# Fitting an antibody to RusA

This site on RusA, a crossover junction endodeoxyribonuclease from Aquificota, poses a mixed chemical problem: hydrophobic side chains on its strands lie beside polar and charged groups on a helix and loops. A binder covering them must make up for the water it displaces. Every structure and binding effect here comes from computation rather than measurement.

Target: MRRREDIVLFLSTLPVPKSNRYIRRKNGQVFKPARVLHWESRALWEIRNQFDGDGFKKPVSVEVYFFLPDRRKRDIDNMLKTLWDILEKANVIANDNLIFATKTVKVPKSGTSGTVIVIKPFRNPKRVIEEYRLHLEEFKKELST

Starting antibody Fv: VH: EVQLLESGGGLVQPGGSLRLSCAASGFTSSNYTMSWVRQAPGKGLEWVSAINGSGGNTYYADSVKGRFTISRDNSKNTLYLQMNSLRAEDTAVYYCAKGATTLSYWGQGTLVTVSS VL: DIQMTQSPSSLSASVGDRVTITCRASQSIPPIVNWYQQKPGKAPKLLIYAFFILGSGVPSRFSGSGSGTDFTLTISSLQPEDFATYYCQQFNIQFRWTFGQGTKVEIK

Co-folded model of the target and the binder:
């Protein structure tokens, strides 16, 4: 039986925030700016040079590390939305609804920018619930006299 | 679980040729970049070559370019390094390794000795 | 190509010591600097990737830091199994990967 292997990916830039991916013209047309298209094309190329097979089709957990080159304000959720779309387009995951758990970190003082993505098979939800239940039982014991 | 097993090392004279193999098991190697990394006796690690999952892109260190050819047979889950025009400085343990962003799994290596 | 220069080349330490190994890139690099441990006669083992993220199963006494050109590996309390040679490595998308020359950690 073959186990699904972890994937570690690096993107040389930060994802373009989802709120900035589209522009509306006067005639009502909606399009992606050239900057966004360039980012998407580079991201796909970078991923395919690191991973170019069949991606995850079962639940995953995803860790994301955004390496910040400066102190500009950046929202994790806007960058994650763009990142999920790219992972899906690159066939790293079949659909972003497979992401059952995530840990995301903005890493300041990096000197350069970049994104590290770690994708692992998601562990059985019953195991997670049991760990939480054990913690709650310990807490309840501390409250009783 | 994940295993990488190199073979094909040995003693060869300068100017000779040798072909290394790396048998992969426990994962679908065609999904991943694979590399050869070498280590001369008593020396540090030197990256040699890499090949992407499909085999369409190959990369070489300048020290081996034109002499070494990396390839893969994805039907056999096997990585190869064809080494031609061998020189004394190519004497090393040759490791195959899985990954691109990280070299997460390594084989135990195979020794290539280039000597008269 | 980017040169990775480690210091020191070797060091002697006792069990329980705090050990710091540095790696300097010849120019500013992307944040992918990995650290490997190699014991005599064995293949290298990944310790740290992206300069601070611990590899699977790696003890928490190992940590990494850095930015720009300067990166460090720290062992907070050296254990007997930590006597080995340590290598830093830079990754780049163009596959021009380079390793530091190594730092040998020996028992005092």
């Amino acid at each position: 039986m073959r186990r699904r292997e972890d994937i570690v990916l690096f993107l040389s830039t930060l994802p373009v925030p989802k709120s900035n991916r589209y522009i509306r013209r006067k005639n009502g047309q909606v399009f992606k700016p050239a900057r966004v298209l360039h980012w998407e094309s580079r991201a796909l190329w970078e991923i395919r040079n690191q991973f170019d097979g069949d991606g995850f089709k079962k639940p995953v957990s995803v860790e994301v590390y955004f390496f910040l080159p400066d102190r500009r304000k950046r929202d994790i959720d806007n960058m994650l939305k763009t990142l999920w779309d790219i992972l899906e387009k690159a066939n790293v995951i079949a659909n972003d609804n497979l992401i059952f758990a995530t840990k995301t970190v903005k890493v300041p003082k990096s000197g350069t920018s970049g994104t590290v993505i770690v994708i692992k098979p998601f562990r059985n939800p019953k195991r997670v619930i049991e760990e939480y239940r054990l913690h709650l039982e310990e807490f309840k014991k501390e409250l009783s006299t | 679980e994940v295993q990488l097993l190199e073979s094909g090392g040995g003693l060869v004279q300068p100017g000779g040729s040798l072909r290394l193999s790396c048998a992969a098991s426990g994962f679908t190697s065609s999904n991943y970049t694979m590399s050869w990394v070498r280590q001369a006796p008593g020396k540090g690690l030197e990256w040699v070559s890499a090949i992407n999952g499909s085999g369409g892109n190959t990369y070489y260190a300048d020290s081996v370019k034109g002499r070494f050819t990396i390839s893969r047979d994805n039907s056999k889950n096997t990585l190869y390094l064809q080494m031609n025009s061998l020189r004394a400085e190519d004497t090393a343990v040759y490791y195959c390794a899985k990954g691109a962003t990280t070299l997460s799994y390594w084989g135990q290596g195979t020794l290539v000795t280039v000597s008269s | 190509d980017i040169q990775m220069t480690q210091s020191p080349s070797s060091l002697s330490a006792s069990v329980g010591d705090r050990v710091t190994i540095t790696c300097r890139a010849s120019q500013s690099i992307p944040p992918i600097v990995n650290w490997y441990q190699q014991k005599p006669g064995k293949a290298p083992k990944l310790l740290i990737y992206a300069f601070f993220i611990l590899g699977s199963g790696v003890p928490s006494r190992f940590s990494g830091s850095g930015s720009g050109t300067d990166f460090t590996l720290t062992i907070s309390s050296l254990q007997p199994e930590d006597f080995a040679t340590y290598y830093c490595q830079q990754f780049n998308i163009q596959f021009r990967w380079t390793f530091g020359q190594g730092t040998k950690v020996e028992i005092k």

H: and L: mark the antibody's heavy and light chains, each numbered sequentially, and unprefixed residues belong to the target. Each mutant is made from and compared with the current lead, initially the starting design.

## The D52 loop and the F10 strand

Problem: What does H:T28Q + H:S54A do to predicted binding?

Solution: It scores level with the current lead and is set aside. H:A54 loses serine's side-chain hydrogen bond to D52 but keeps the backbone one, while H:Q28 only brushes R2 and D54. The serine hydroxyl seems dispensable.

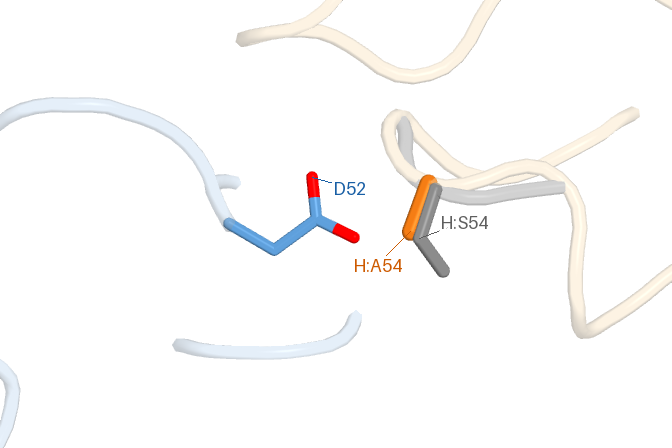
H:S54A beside D52, with the old side chain gray, the new one orange and the target blue. These views use one predicted model apiece and draw its polar contacts as dashes; the text counts only contacts that most of the models share.

Problem: How does L:P30R + L:I32N + L:F91Y fare?

Solution: It is predicted to bind far worse and is dropped. All three original side chains rest against F10, so making them more polar plausibly spoils a hydrophobic cluster. The mutant cannot be placed reliably, leaving its contacts unknown.

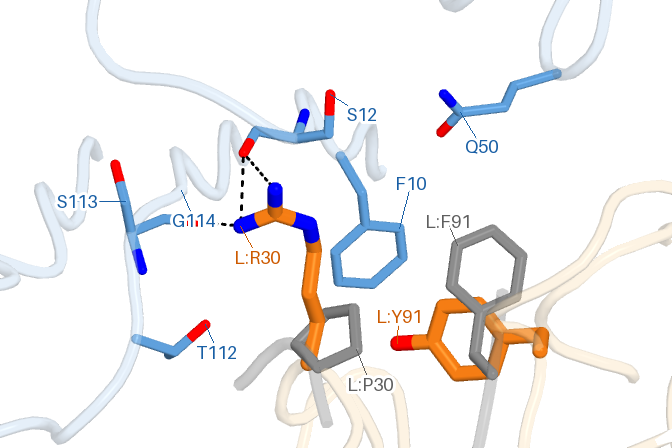
L:P30R and L:F91Y near F10, S12, Q50 and T112.

Problem: What follows from H:N31Y + H:T101V + L:I53L?

Solution: This combination is expected to help and becomes the current lead. In CDR-H1, H:Y31 keeps asparagine's contacts with F51, D52 and G53 and now lies against D54. In CDR-H3, H:V101 trades hydrogen bonds to V8 and Q50 for broader packing along V8, L9 and F10, a hydrophobic stretch that should suit valine. L:L53 still meets Y65. No single replacement can take the credit.

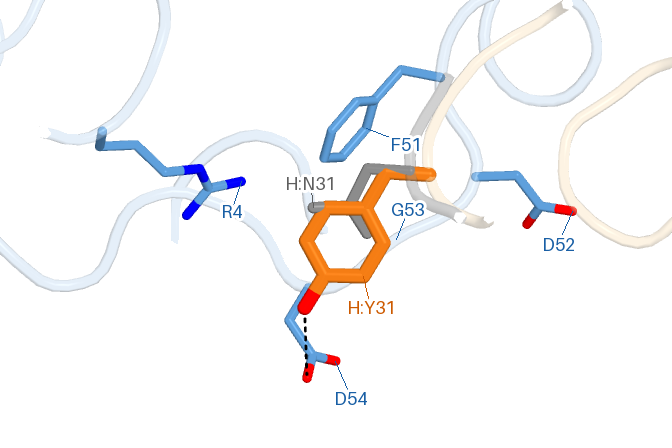
H:N31Y with R4 and the F51 to D54 loop.

Problem: Where does L:Y49S + L:F91Y rank?

Solution: It scores below the current lead, which stays. Serine gives up the framework tyrosine's packing on V8 and V118, L:Y91 leaves F10, and the antibody shifts. Uncovering these hydrophobic residues is the likely cost.

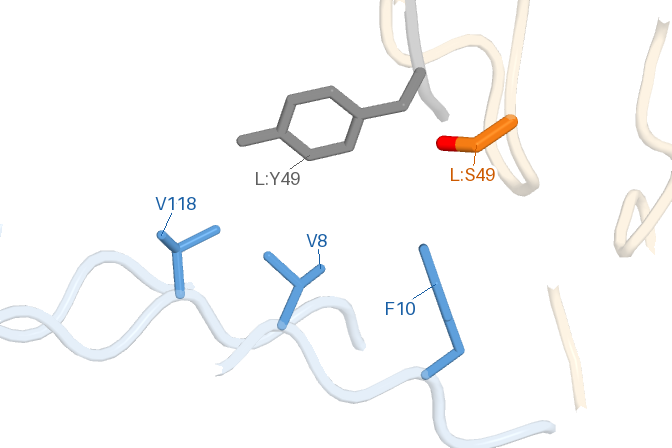
L:Y49S with V8, F10 and V118.

## The helix and neighboring strands and loops

Problem: What is the effect of L:I29G + L:F95M?

Solution: The mutant is expected to be a stronger binder, and both replacements carry forward. Local contacts explain little: L:G29 grazes T112 and L:M95 meets N49, as their predecessors do. Elsewhere, L:G68 gains a backbone hydrogen bond with S110 and L:I93 reaches S12, so the light chain may settle more snugly.

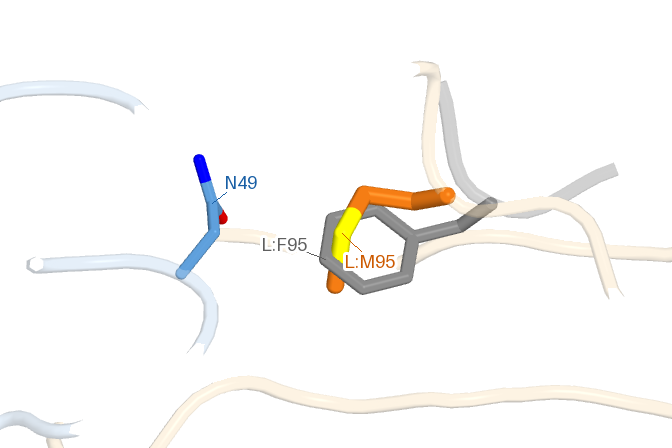
L:F95M beside N49.

Problem: How does H:V101I + L:Y49M compare?

Solution: The pair is expected to hurt and is discarded. H:I101 gains V116 but loses L9, while L:M49 keeps V8 but loses V118. The bond to S110 also disappears. Flexible methionine may cover this surface less well than a ring.

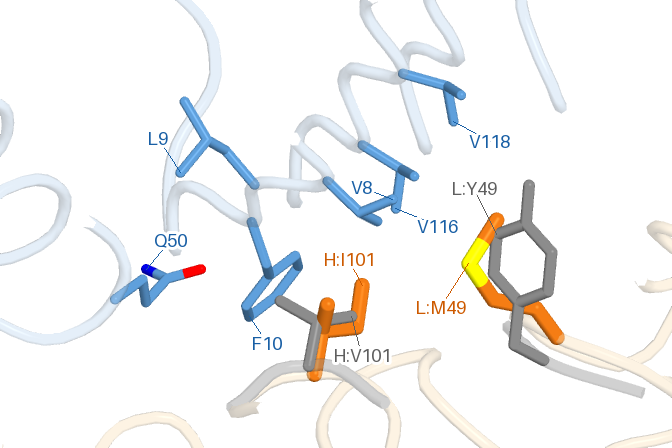
H:V101I and L:Y49M among V8, L9, F10, V116 and V118.

Problem: What happens with H:S30N + H:Y31R + L:F91I?

Solution: It scores far below the current lead and is dropped. H:R31 forms a salt bridge to E5, but H:K98 loses its own, and tyrosine's packing on G53 and D54 is gone. L:I91 still meets F10, yet L:I93 loses F10 and E46. H:N30 remains peripheral. Apparently an exchanged salt bridge cannot repay the lost packing.

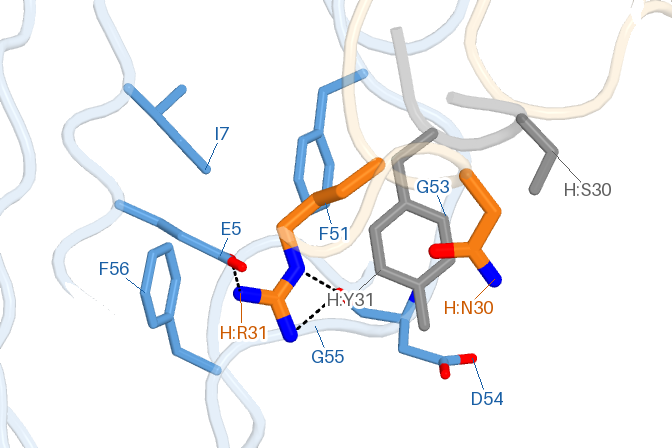
H:Y31R and H:S30N near E5, F51, G53 and D54.

Problem: Does H:N52D + L:G29E change the prediction?

Solution: Expected binding is about the same, so the current lead stands. H:D52 turns a glancing contact into a salt bridge with R48, while L:E29 finds no steady partner. The cost of stripping water from the charges may offset their attraction.

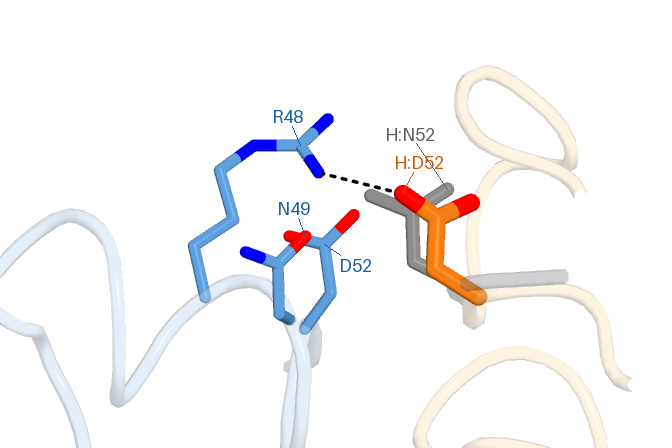
H:N52D with target residues R48, N49 and D52.

Problem: What comes of H:L103W + L:P31S?

Solution: This mutant is predicted to bind better and takes over as the current lead. The contacts do not explain why. Neither H:L103 nor H:W103 steadily touches the target, and L:S31 gives up proline's packing on F10 and F67, although L:P30 gains S12.

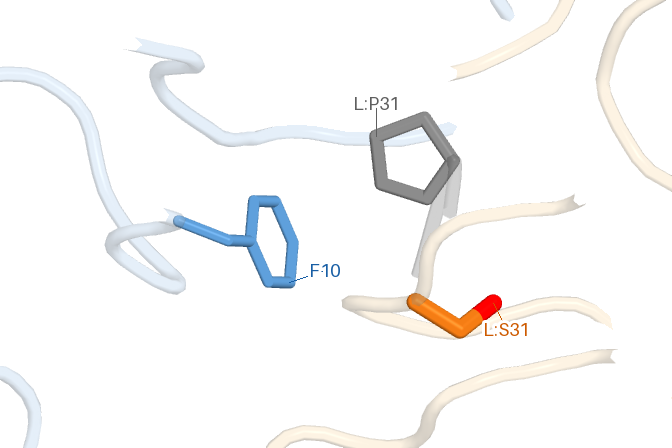
L:P31S near F10, with the old binder laid onto the new pose.

## Around Y65 and S12

Problem: How does H:G26S + H:Y31H + L:L53F perform?

Solution: It is expected to be a weaker binder and is not kept. H:H31 preserves tyrosine's packing but lacks its hydrogen bond to D54, and L:G29 loses a backbone bond to T112. Either loss could matter. L:F53 meets Y65 as leucine does, and H:S26 has no steady contact.

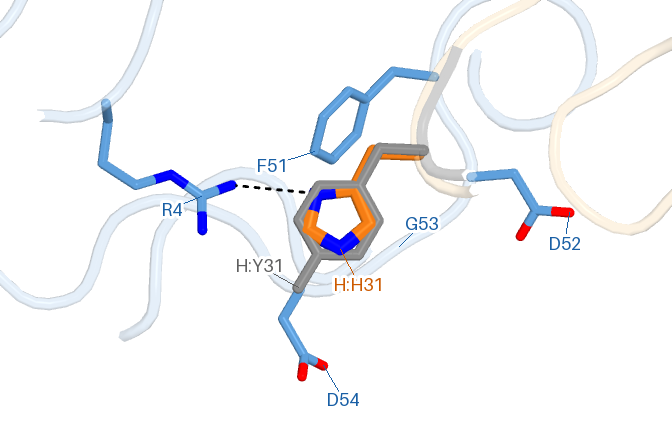
H:Y31H beside F51, D52, G53 and D54.

Problem: What does L:G29I + L:I93L do?

Solution: Predicted binding hardly moves, and the current lead remains. L:L93 adds L11 and Q50 to isoleucine's contacts, while L:I29 lacks glycine's backbone bond to T112. Gain and loss may cancel.

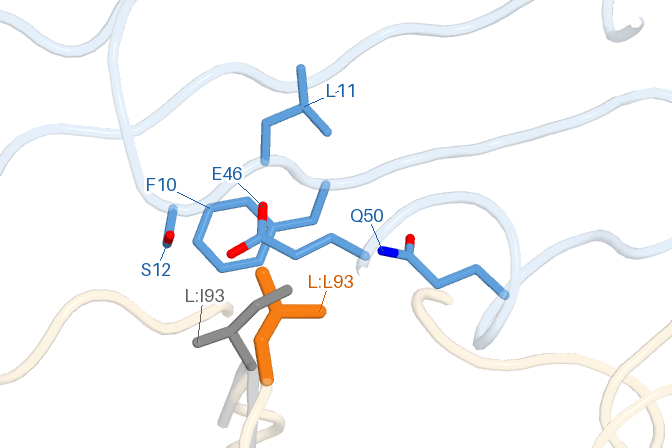
L:I93L among F10, L11, S12, E46 and Q50.

Problem: Where does H:G26L + L:P30A land?

Solution: It roughly ties with the current lead and is set aside. H:L26 finds no lasting contact, and L:A30 only skims S12, where proline packs. Both positions seem tolerant of these replacements.

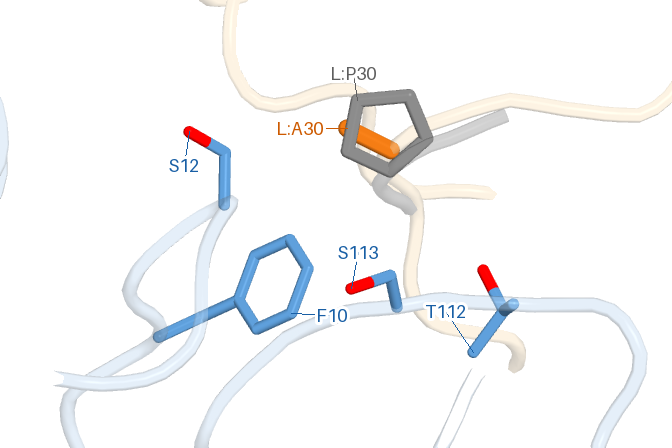
L:P30A near F10, S12 and T112.

Problem: What is expected of H:N57Q + L:L53E + L:M95K?

Solution: These replacements are expected to hurt greatly, and none is kept. L:E53 abandons Y65 for a salt bridge with K120, close to the like-charged E63. L:K95 leaves N49, and H:Q57 exchanges a hydrogen bond to N49 for packing there and on W45. The antibody shifts, losing hydrogen bonds to D52 and D54. Putting charges at hydrophobic contacts is a plausible cause.

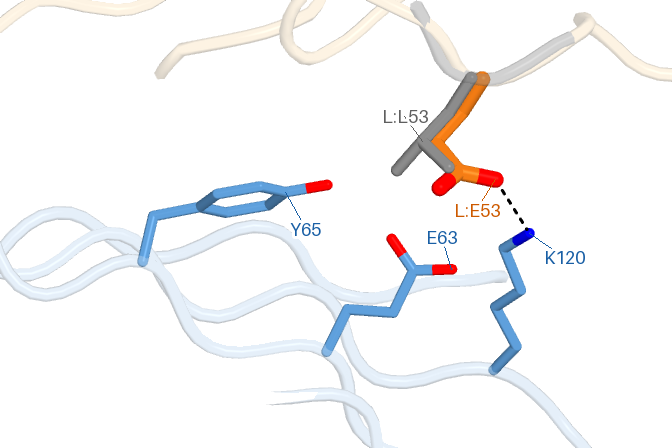
L:L53E with E63, Y65 and K120, the old binder laid onto the new pose.

## The stretch from W45 to D54

Problem: How does H:Y31N + H:S54K + L:Y49F score?

Solution: It comes out about even, leaving the current lead in place. L:F49 retains V8 and V118, suggesting that the ring matters more than the hydroxyl. H:N31 covers less of the loop, and H:K54 swaps a side-chain hydrogen bond for packing on D52. New bonds to D52 from H:N52 and H:G53 may compensate.

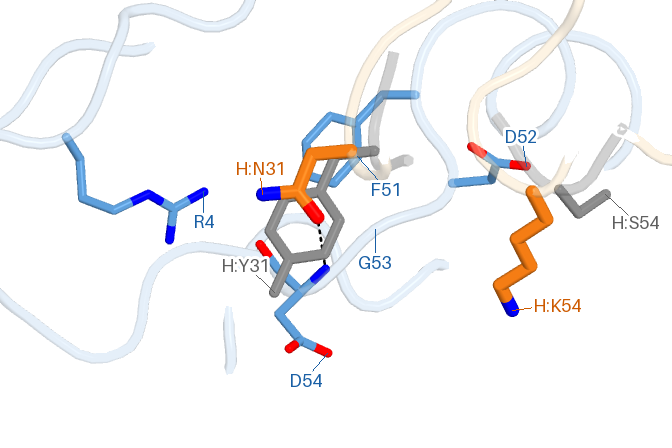
H:Y31N and H:S54K along the F51 to D54 loop.

Problem: What results from H:N57R + L:I32T?

Solution: No clear change in binding is predicted, and neither replacement is kept. H:R57 maintains the hydrogen bond to N49 and also reaches W45. L:T32 still rests on F10, perhaps because threonine branches like isoleucine.

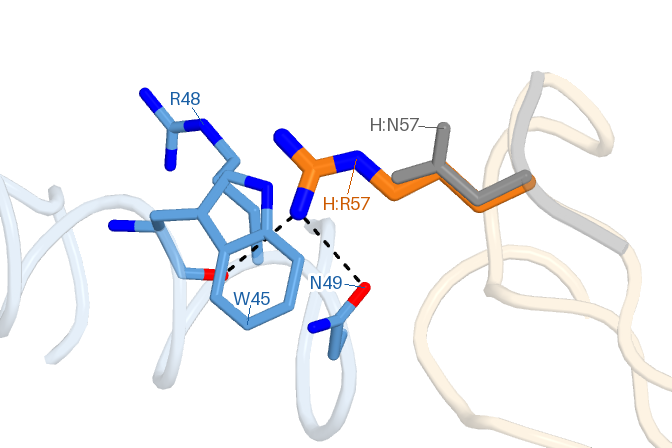
H:N57R with W45, R48 and N49.

Problem: How does H:Y31Q + H:Y32M + L:I32W fare?

Solution: It is predicted to bind worse, so the current lead holds. H:Q31 retains only G53 from tyrosine's contacts, while H:M32 still meets F51. L:W32 spreads beyond F10 to F67 and V116, but H:V101 loses V8 and L9. The bulky tryptophan may disturb neighboring packing.

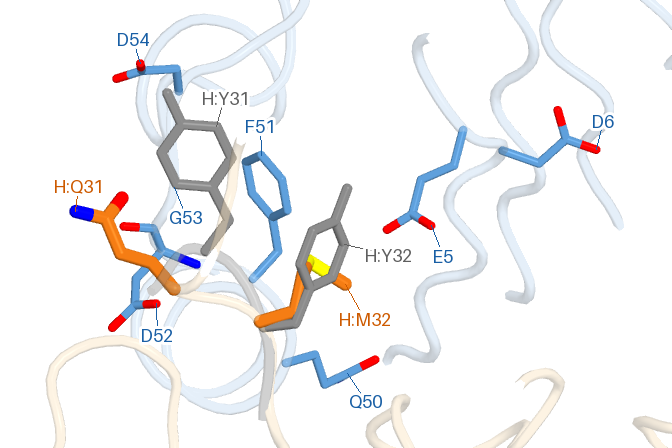
H:Y31Q and H:Y32M near E5, F51, G53 and D54.

## The whole interface

The best design carries H:N31Y + H:T101V + H:L103W + L:I29G + L:P31S + L:I53L + L:F95M. It is predicted to bind far better than the start, with a confidently modelled interface.

Final design: VH: EVQLLESGGGLVQPGGSLRLSCAASGFTSSYYTMSWVRQAPGKGLEWVSAINGSGGNTYYADSVKGRFTISRDNSKNTLYLQMNSLRAEDTAVYYCAKGAVTWSYWGQGTLVTVSS VL: DIQMTQSPSSLSASVGDRVTITCRASQSGPSIVNWYQQKPGKAPKLLIYAFFLLGSGVPSRFSGSGSGTDFTLTISSLQPEDFATYYCQQFNIQMRWTFGQGTKVEIK

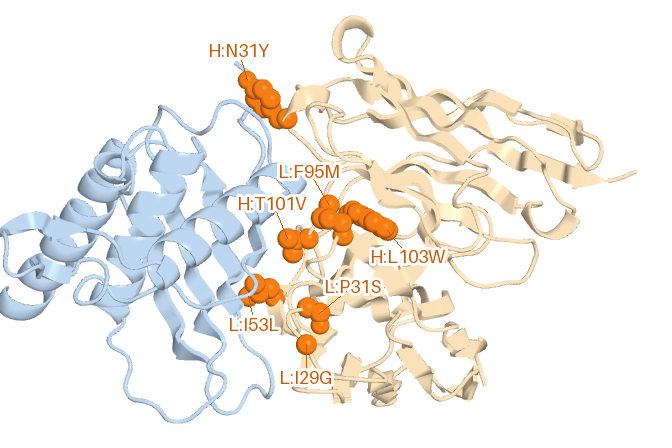
The final complex, with the target pale blue, the binder pale orange and side chains that differ from the start as orange spheres.

The predictions favor hydrophobic cover for the strands: H:V101, L:I32, L:F91 and L:I93 around F10, an aromatic ring at L:49 over V8 and V118, and L:F51, L:F52 and L:L53 across Y65 and F67. On the polar side, they favor hydrogen-bonding groups at H:33, H:57 and H:59 around N49, with uncharged L:M95 alongside. H:Y31 both packs and hydrogen bonds along F51 to D54, though asparagine can serve. Backbone bonds from L:G29 and L:G68 hold T112 and S110.

Because the replacements come in groups, individual preferences remain inferences. With that caution, the predictions argue against making several F10 partners polar at once, removing the ring at L:49, crowding L:32, or placing charges at L:53 and L:95. A new salt bridge is not enough reason to give up existing packing.